# Designing a minibinder against a DUF982 protein

The site on this DUF982 domain-containing protein, from the Rhizobium/Agrobacterium group, posed a mixed chemical problem. Its helices placed an acidic side chain among nonpolar ones, while its strands presented backbone hydrogen-bonding groups amid prolines, alanines and arginines. An 83-residue minibinder had to cover nonpolar surface while accommodating both kinds of charge. All structures and effects described here came from computation, with none measured by experiment.

Target sequence: MMVVPGDWMYGLEVWLPGQAHPVDVKSTNEASALLAERWPVTFGPAFEYALATCAAVTEGQLPAEEARQALVEAAIAVGIVCTQRVQGAPAAPRL

Starting binder: MKIKESFEFEFDGYKIEISLEETSSGNLYLKAEIYDKDGNLLYIHWGSANEPEFEIRVPDSTLVVRIIKIKDDEYKLIVREVN

This is the structural model for those sequences.
Amino acid sequence: MMVVPGDWMYGLEVWLPGQAHPVDVKSTNEASALLAERWPVTFGPAFEYALATCAAVTEGQLPAEEARQALVEAAIAVGIVCTQRVQGAPAAPRL
Amino acid sequence: MKIKESFEFEFDGYKIEISLEETSSGNLYLKAEIYDKDGNLLYIHWGSANEPEFEIRVPDSTLVVRIIKIKDDEYKLIVREVN
């Protein structure tokens, strides 16, 4: 049985430092992995809140949108740009 | 997220709303929402509060946005085009 926990209605494009292309994050599991494995810091209240929120969403305690918003806040705290393209919009130029 | 200030302008047929918002942790950031001429939302950008300037890209141009704090509750928006 395949379970896709934490799928988001709208994905995020996360522009990590030094990358030519954004990382496309569409779920809480992907957000958690990005924070754990590729984030530029491993400390700070926004970072820790995002990890805790992802865990709470995975445990069914919070809606998935809470993890999505927490990832945005963690990115803001370290100067990472996030972008959402609404359905049907042309591709945004590279940031 | 709590809106502290917002600005609206048009550029090249797009409607652009820029807001200065605050996270639940108290961090300030810029959010840009870009609409087409028919009012359809095309993009949302969330930008770093720690950058002096915030870039907004549209298909044919780049806008550079800066918000300057005048007083504790007063802000000014500066916008310029970079080709």

Each mutant was built on the running best and compared with it. All substitutions were in the binder.

## 1. S25H and R57E

With S25H and R57E, the binder was far more likely to bind, by the model. Loop residue S25 had made no lasting contact, whereas histidine lay against the target's A46, Y49 and E73 and hydrogen-bonded to E73. Binder T23 and N27 also reached target I76 and A77, respectively.

On strand 5, R57 had touched target P93, R94 and L95 and hydrogen-bonded to the R94 backbone. Glutamate lost these contacts but removed a positive charge near R94. Either substitution could have helped, and both entered the running best.

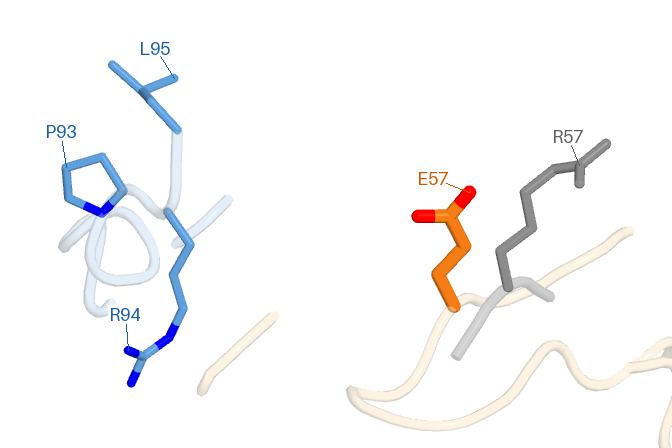
R57E beside target P93, R94 and L95, with the old side chain gray, the new one orange and target residues blue. The close-ups each come from a single predicted structure, whose polar contacts are dashed; the discussion ignores those that don't recur across predictions.

## 2. L41F and Y43A

The L41F, Y43A mutant was about as likely to bind as the running best, by the model, and was not kept. At loop position 41, phenylalanine touched target V86 just as leucine had. On strand 4, Y43 had rested on target T83 in the running best, while alanine met R85 instead. Binder I44 lost its side-chain contact with target Q84. The tyrosine ring seemed dispensable, unless the larger residue at 41 made up for it.

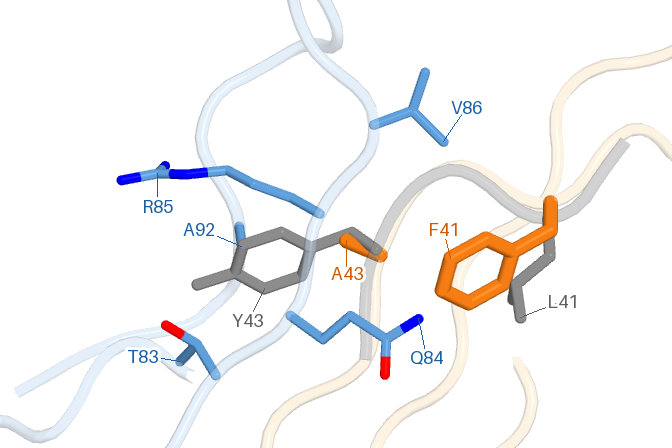
Y43A and L41F with target T83, Q84, R85, V86 and A92.

## 3. Y43H and I44M

Combining Y43H with I44M made binding less likely in the model, so both were dropped. H43 stayed on target T83 and added a hydrogen bond to the Q84 backbone. Its neighbor M44 kept the backbone pairing with Q84 but lost isoleucine's side-chain contact, and binder L41 left target V86. Flexible methionine may have supported the strand less well than β-branched isoleucine, though its effect was not isolated.

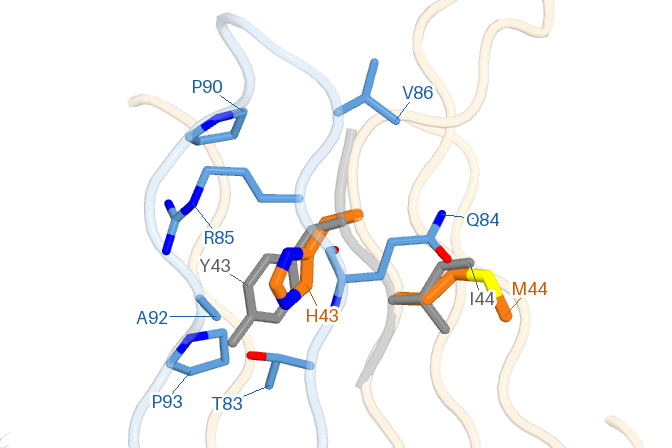
Y43H and I44M near target T83, Q84, R85 and V86.

## 4. Y43F and I44V

Y43F with I44V left the modelled likelihood of binding essentially unchanged, and the running best stood. F43 touched target T83 as tyrosine had, and V44 preserved both the backbone bond and the side-chain contact with target Q84. Each substitution removed just one small group, a hydroxyl or a methyl, and neither group appeared to matter much.

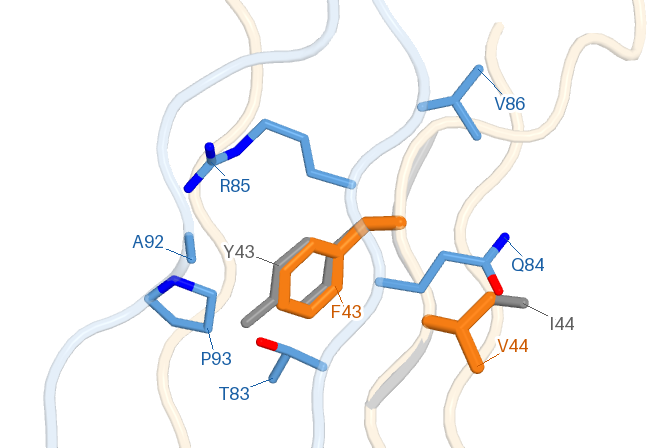
Y43F and I44V alongside target T83, Q84, R85 and V86.

## 5. T23V and N27D

The mutant carrying T23V and N27D was far less likely to bind, by the model, and was discarded. T23, on strand 2, had lain against target E73 and I76, and N27, on strand 3, against A77. The mutant could not be placed reliably on the target, so no new contacts could be read. Valine removed a hydroxyl, and aspartate brought a charge toward nonpolar helix surface, where shedding water would plausibly have been costly.

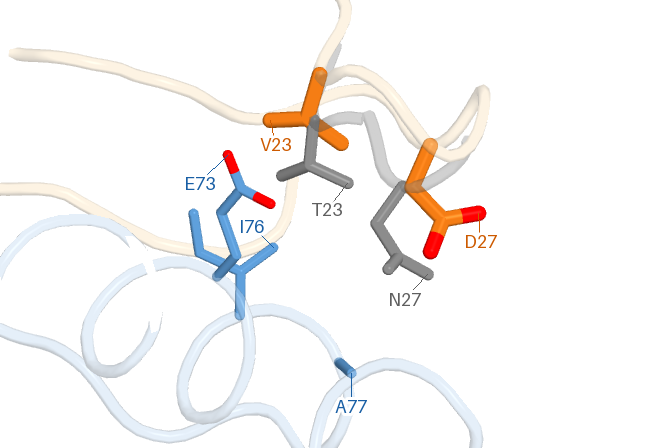
T23V and N27D with target E73, I76 and A77.

## 6. S24G and N27I

By the model, S24G together with N27I lowered the chance of binding, and neither was retained. The backbone of loop residue S24 had hydrogen-bonded to target E73, which glycine only grazed. I27 merely brushed target I76 and A77, and binder H25 lost its packing against E73. New contacts from binder Y43 to target A89 and binder E57 to target P93 did not compensate. Glycine may have loosened the loop, or branched isoleucine may have fitted poorly despite being nonpolar.

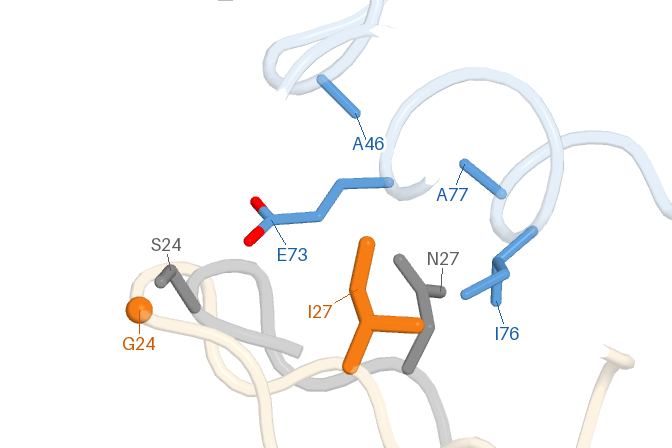
N27I and S24G near target A46, E73, I76 and A77.

## 7. M1H and H25I

Binding became far less likely in the model with M1H and H25I, which were set aside. The N-terminal M1 had covered target V72 and E73; histidine there touched Q69 and hydrogen-bonded to E73. I25 kept only target A46, giving up Y49 and E73, and the binder's T23 and N27 lost their contacts with I76 and A77. Isoleucine offered neither a flat ring nor a hydrogen-bond donor on its side chain, and the new bond from position 1 apparently could not replace them.

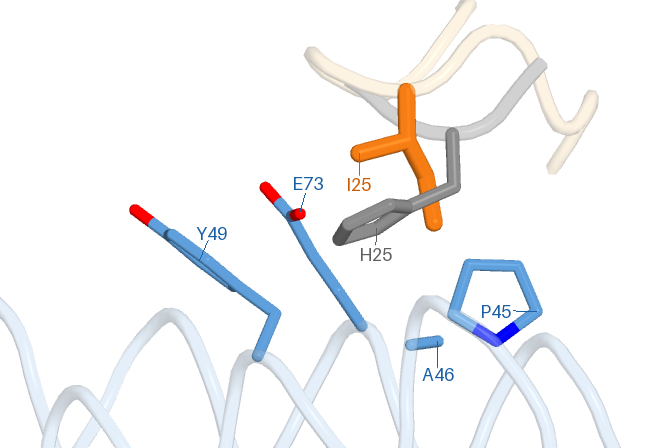
H25I facing target P45, A46, Y49 and E73.

## 8. L41F and Y43R

Pairing L41F with Y43R gave a mutant less likely to bind, by the model, and it went no further. F41 again touched target V86, but R43 gave up tyrosine's contact with T83 and brought a positive charge close to target R85. Because L41F had been tolerated alongside alanine in mutant 2, the comparison pointed to the arginine, probably through charge repulsion.

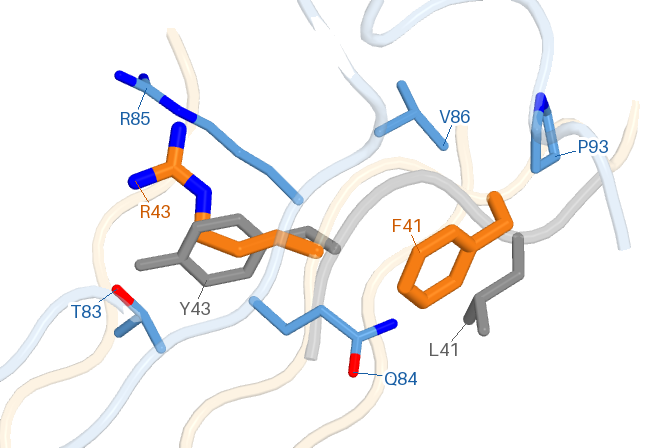
Y43R and L41F with target T83, Q84, R85, V86 and P93.

## 9. T23L, N27D, Y43S and H45K

Together, T23L, N27D, Y43S and H45K made the binder far less likely to bind in the model, and the set was rejected. L23 still met target E73 and I76, and K45, on strand 4, met V81 and T83 as histidine had. However, D27 lost target A77, and S43 only skimmed Q84 and R85. The binder shifted, and its H25 no longer rested on target A46, Y49 or E73. That lost hold on the helices may have explained the drop, but no single substitution could be blamed.

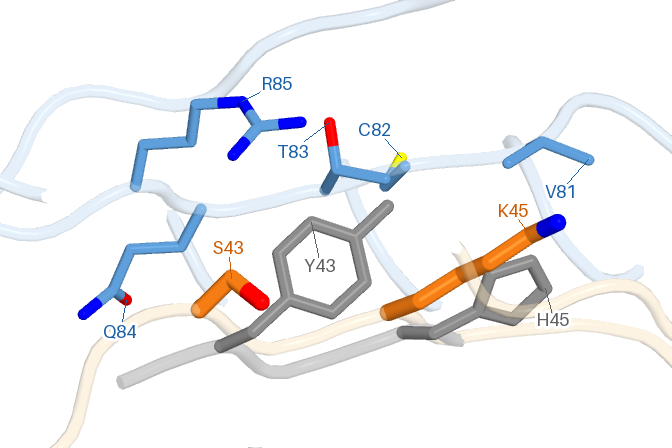
Y43S and H45K along target V81, C82, T83, Q84 and R85.

## 10. T23D and N27D

The model rated the T23D, N27D mutant less likely to bind, leaving the running best in place. D23 lost target I76 and touched E73, setting two negative charges close together. D27 made only glancing contact with target I76 and A77. Binder H45 gained a hydrogen bond to target T83, but binder W46 lost contact with that residue and M1 left E73. Repulsion at 23 and a poorly accommodated charge at 27 were both possible costs.

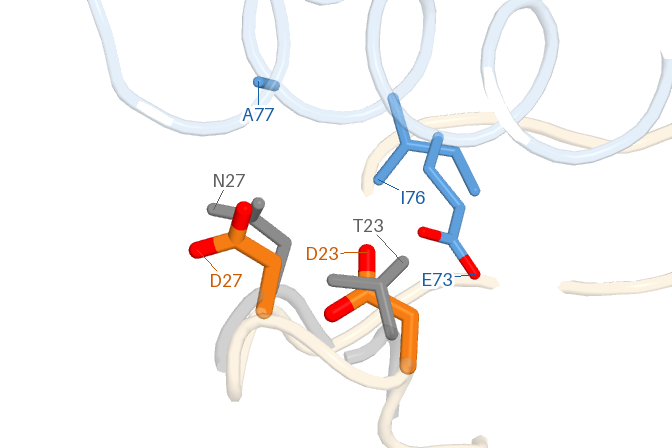
T23D and N27D beside target E73, I76 and A77.

## 11. E5K and H25S

With E5K and H25S, the predicted chance of binding fell, and neither was carried forward. Position 5, on strand 1, made no persistent target contact as either residue. Restoring serine at 25 removed the contacts with target A46, Y49 and E73, including the hydrogen bond, and binder N27 came off target A77. This suggested that histidine had contributed to the gain in mutant 1, although an indirect effect of K5 remained possible.

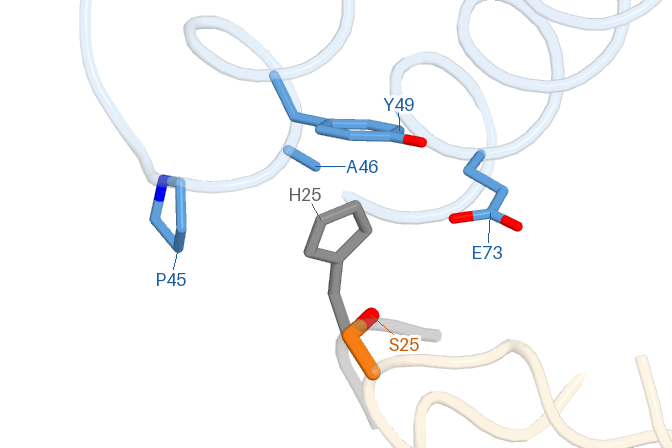
H25S opposite target P45, A46, Y49 and E73.

## 12. I44H and W46S

I44H plus W46S left the binder far less likely to bind, by the model, and both were abandoned. These strand 4 residues had formed backbone hydrogen bonds with target Q84 and C82, respectively, and the tryptophan had spanned target L12, V72, C82, T83 and Q84. No dependable binding arrangement emerged for the mutant. Serine could hardly have filled the space of an indole ring, so a lost hydrophobic anchor was a likely cause, with H44 possibly adding to it.

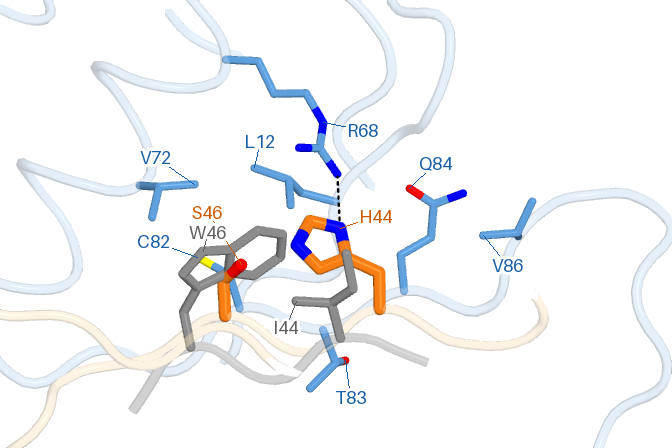
W46S and I44H among target L12, V72, C82, T83 and Q84.

## 13. E55D and P59Q

The E55D, P59Q mutant was far more likely to bind, by the model, and became the running best. Neither original residue had held a target contact. On strand 5, D55 lay against target R94, forming a salt bridge and a backbone hydrogen bond. Loop residue Q59 paired its backbone with target P90; unlike proline, glutamine has a backbone NH to donate.

Binder Y14 also gained target P90, and Y43 gained A92 and P93, while L41 lost V86. The two substitutions appeared to secure the target's C-terminal stretch at both ends, though their shares were unknown.

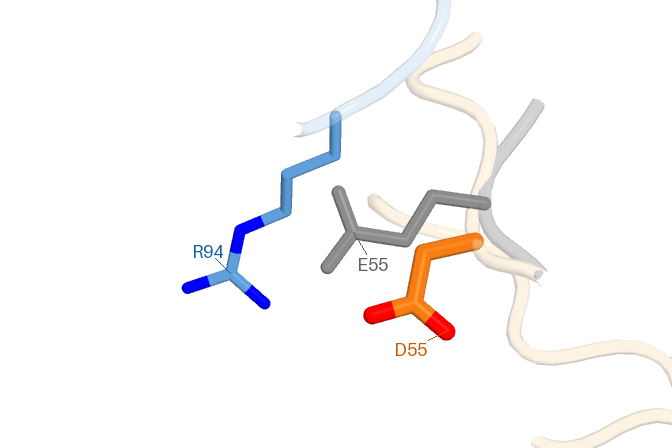
E55D next to target R94.

## 14. T23D, S24R, Y43S and H45M

Adding T23D, S24R, Y43S and H45M made binding more likely in the model, and all four joined the running best. D23 touched target E73 but not I76. R24 replaced serine's hydrogen bonds to E73 with a salt bridge, and both leaned on and hydrogen-bonded to target Y49. Its positive charge may have offset the neighboring aspartate.

S43 kept target R85 and A92, lost T83 and P93, and hydrogen-bonded to the A91 backbone. M45 retained histidine's contacts with target V81, T83 and P93. Binder Y14 and I34 reached target A91, perhaps using room freed by tyrosine, while M1 left V72 and E73. T23D and Y43S had both appeared in poorer mutants, so their value probably depended on context.

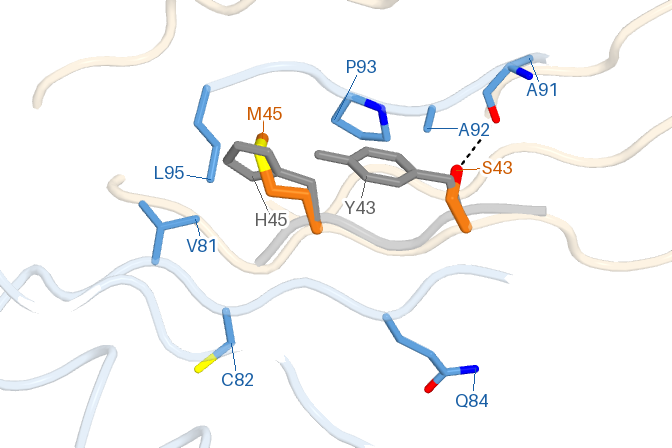
Y43S and H45M with target V81, Q84, A91, A92 and P93.

## 15. N27D and V82K

N27D with V82K was less likely to bind, by the model, and was not adopted. D27 traded asparagine's contact with target A77 for a faint touch on I76 and A77. Binder position 82, on strand 7, had no stable target contact before or after. The binder shifted, with Y14 losing target P90 and A91, and I34 losing A91. Aspartate was the likelier cause, as only it lay at the interface.

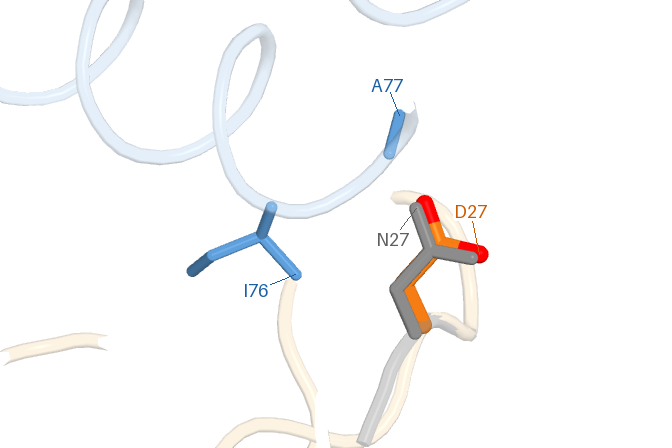
N27D near target I76 and A77.

## 16. N27D and Y29F

The modelled chance of binding declined with N27D and Y29F, so the running best was unchanged. On strand 3, F29 rested on target I76 just as tyrosine had, while D27 again only grazed I76 and A77. The binder's Y14 and I34 lost the same distant contacts as in mutant 15, which the local changes did not readily explain. N27D was never tested alone, but every mutant containing it fared worse.

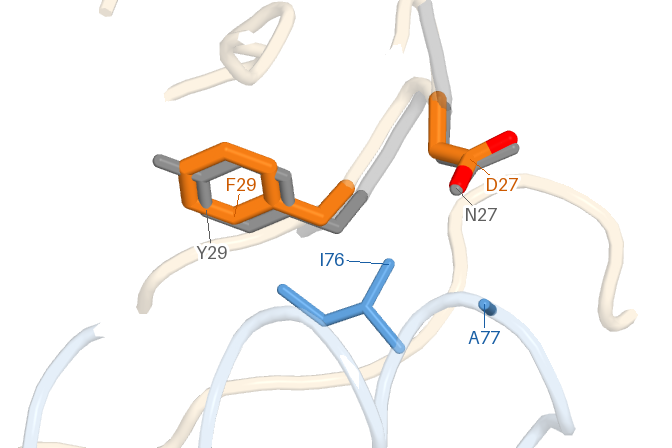
N27D and Y29F beside target I76 and A77.

## The final design and the target's preferences

Mutant 14 was the best overall, carrying T23D, S24R, S25H, Y43S, H45M, E55D, R57E and P59Q. Its interface was confidently predicted, and by the model it was far more likely to bind than the starting design.

Final binder: MKIKESFEFEFDGYKIEISLEEDRHGNLYLKAEIYDKDGNLLSIMWGSANEPEFDIEVQDSTLVVRIIKIKDDEYKLIVREVN

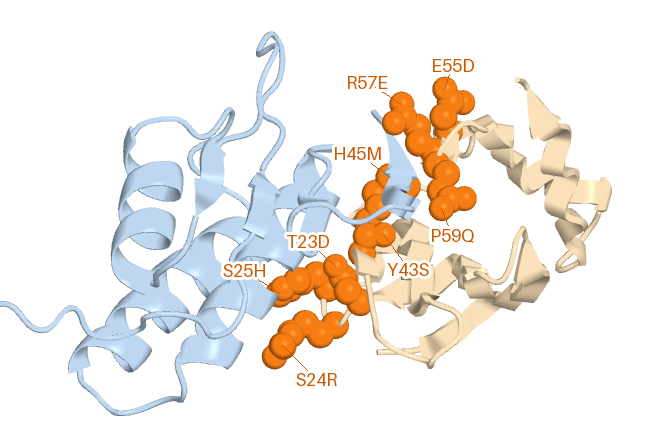
The whole final complex, with the target pale blue, the binder pale orange and side chains differing from the start as orange spheres.

At the helices, the predictions favored binder H25 and R24 as hydrogen-bond donors that also covered target Y49 and E73, with neutral N27 against A77 and an aromatic residue at 29 against I76. Along strand 4, they favored backbone pairing with target C82, Q84 and V86, a β-branched residue at 44 and the large ring of W46. Position 43 accepted aromatic or small residues, depending on its companions.

At the target's C-terminal stretch, they favored acidic D55 and E57, both salt-bridged to R94 in the final model, and a backbone NH at binder position 59 for target P90. The changes to avoid, judged from mutants with several substitutions each, were aspartate at 27, arginine at 43 near target R85, and loss of the rings of binder H25 or W46.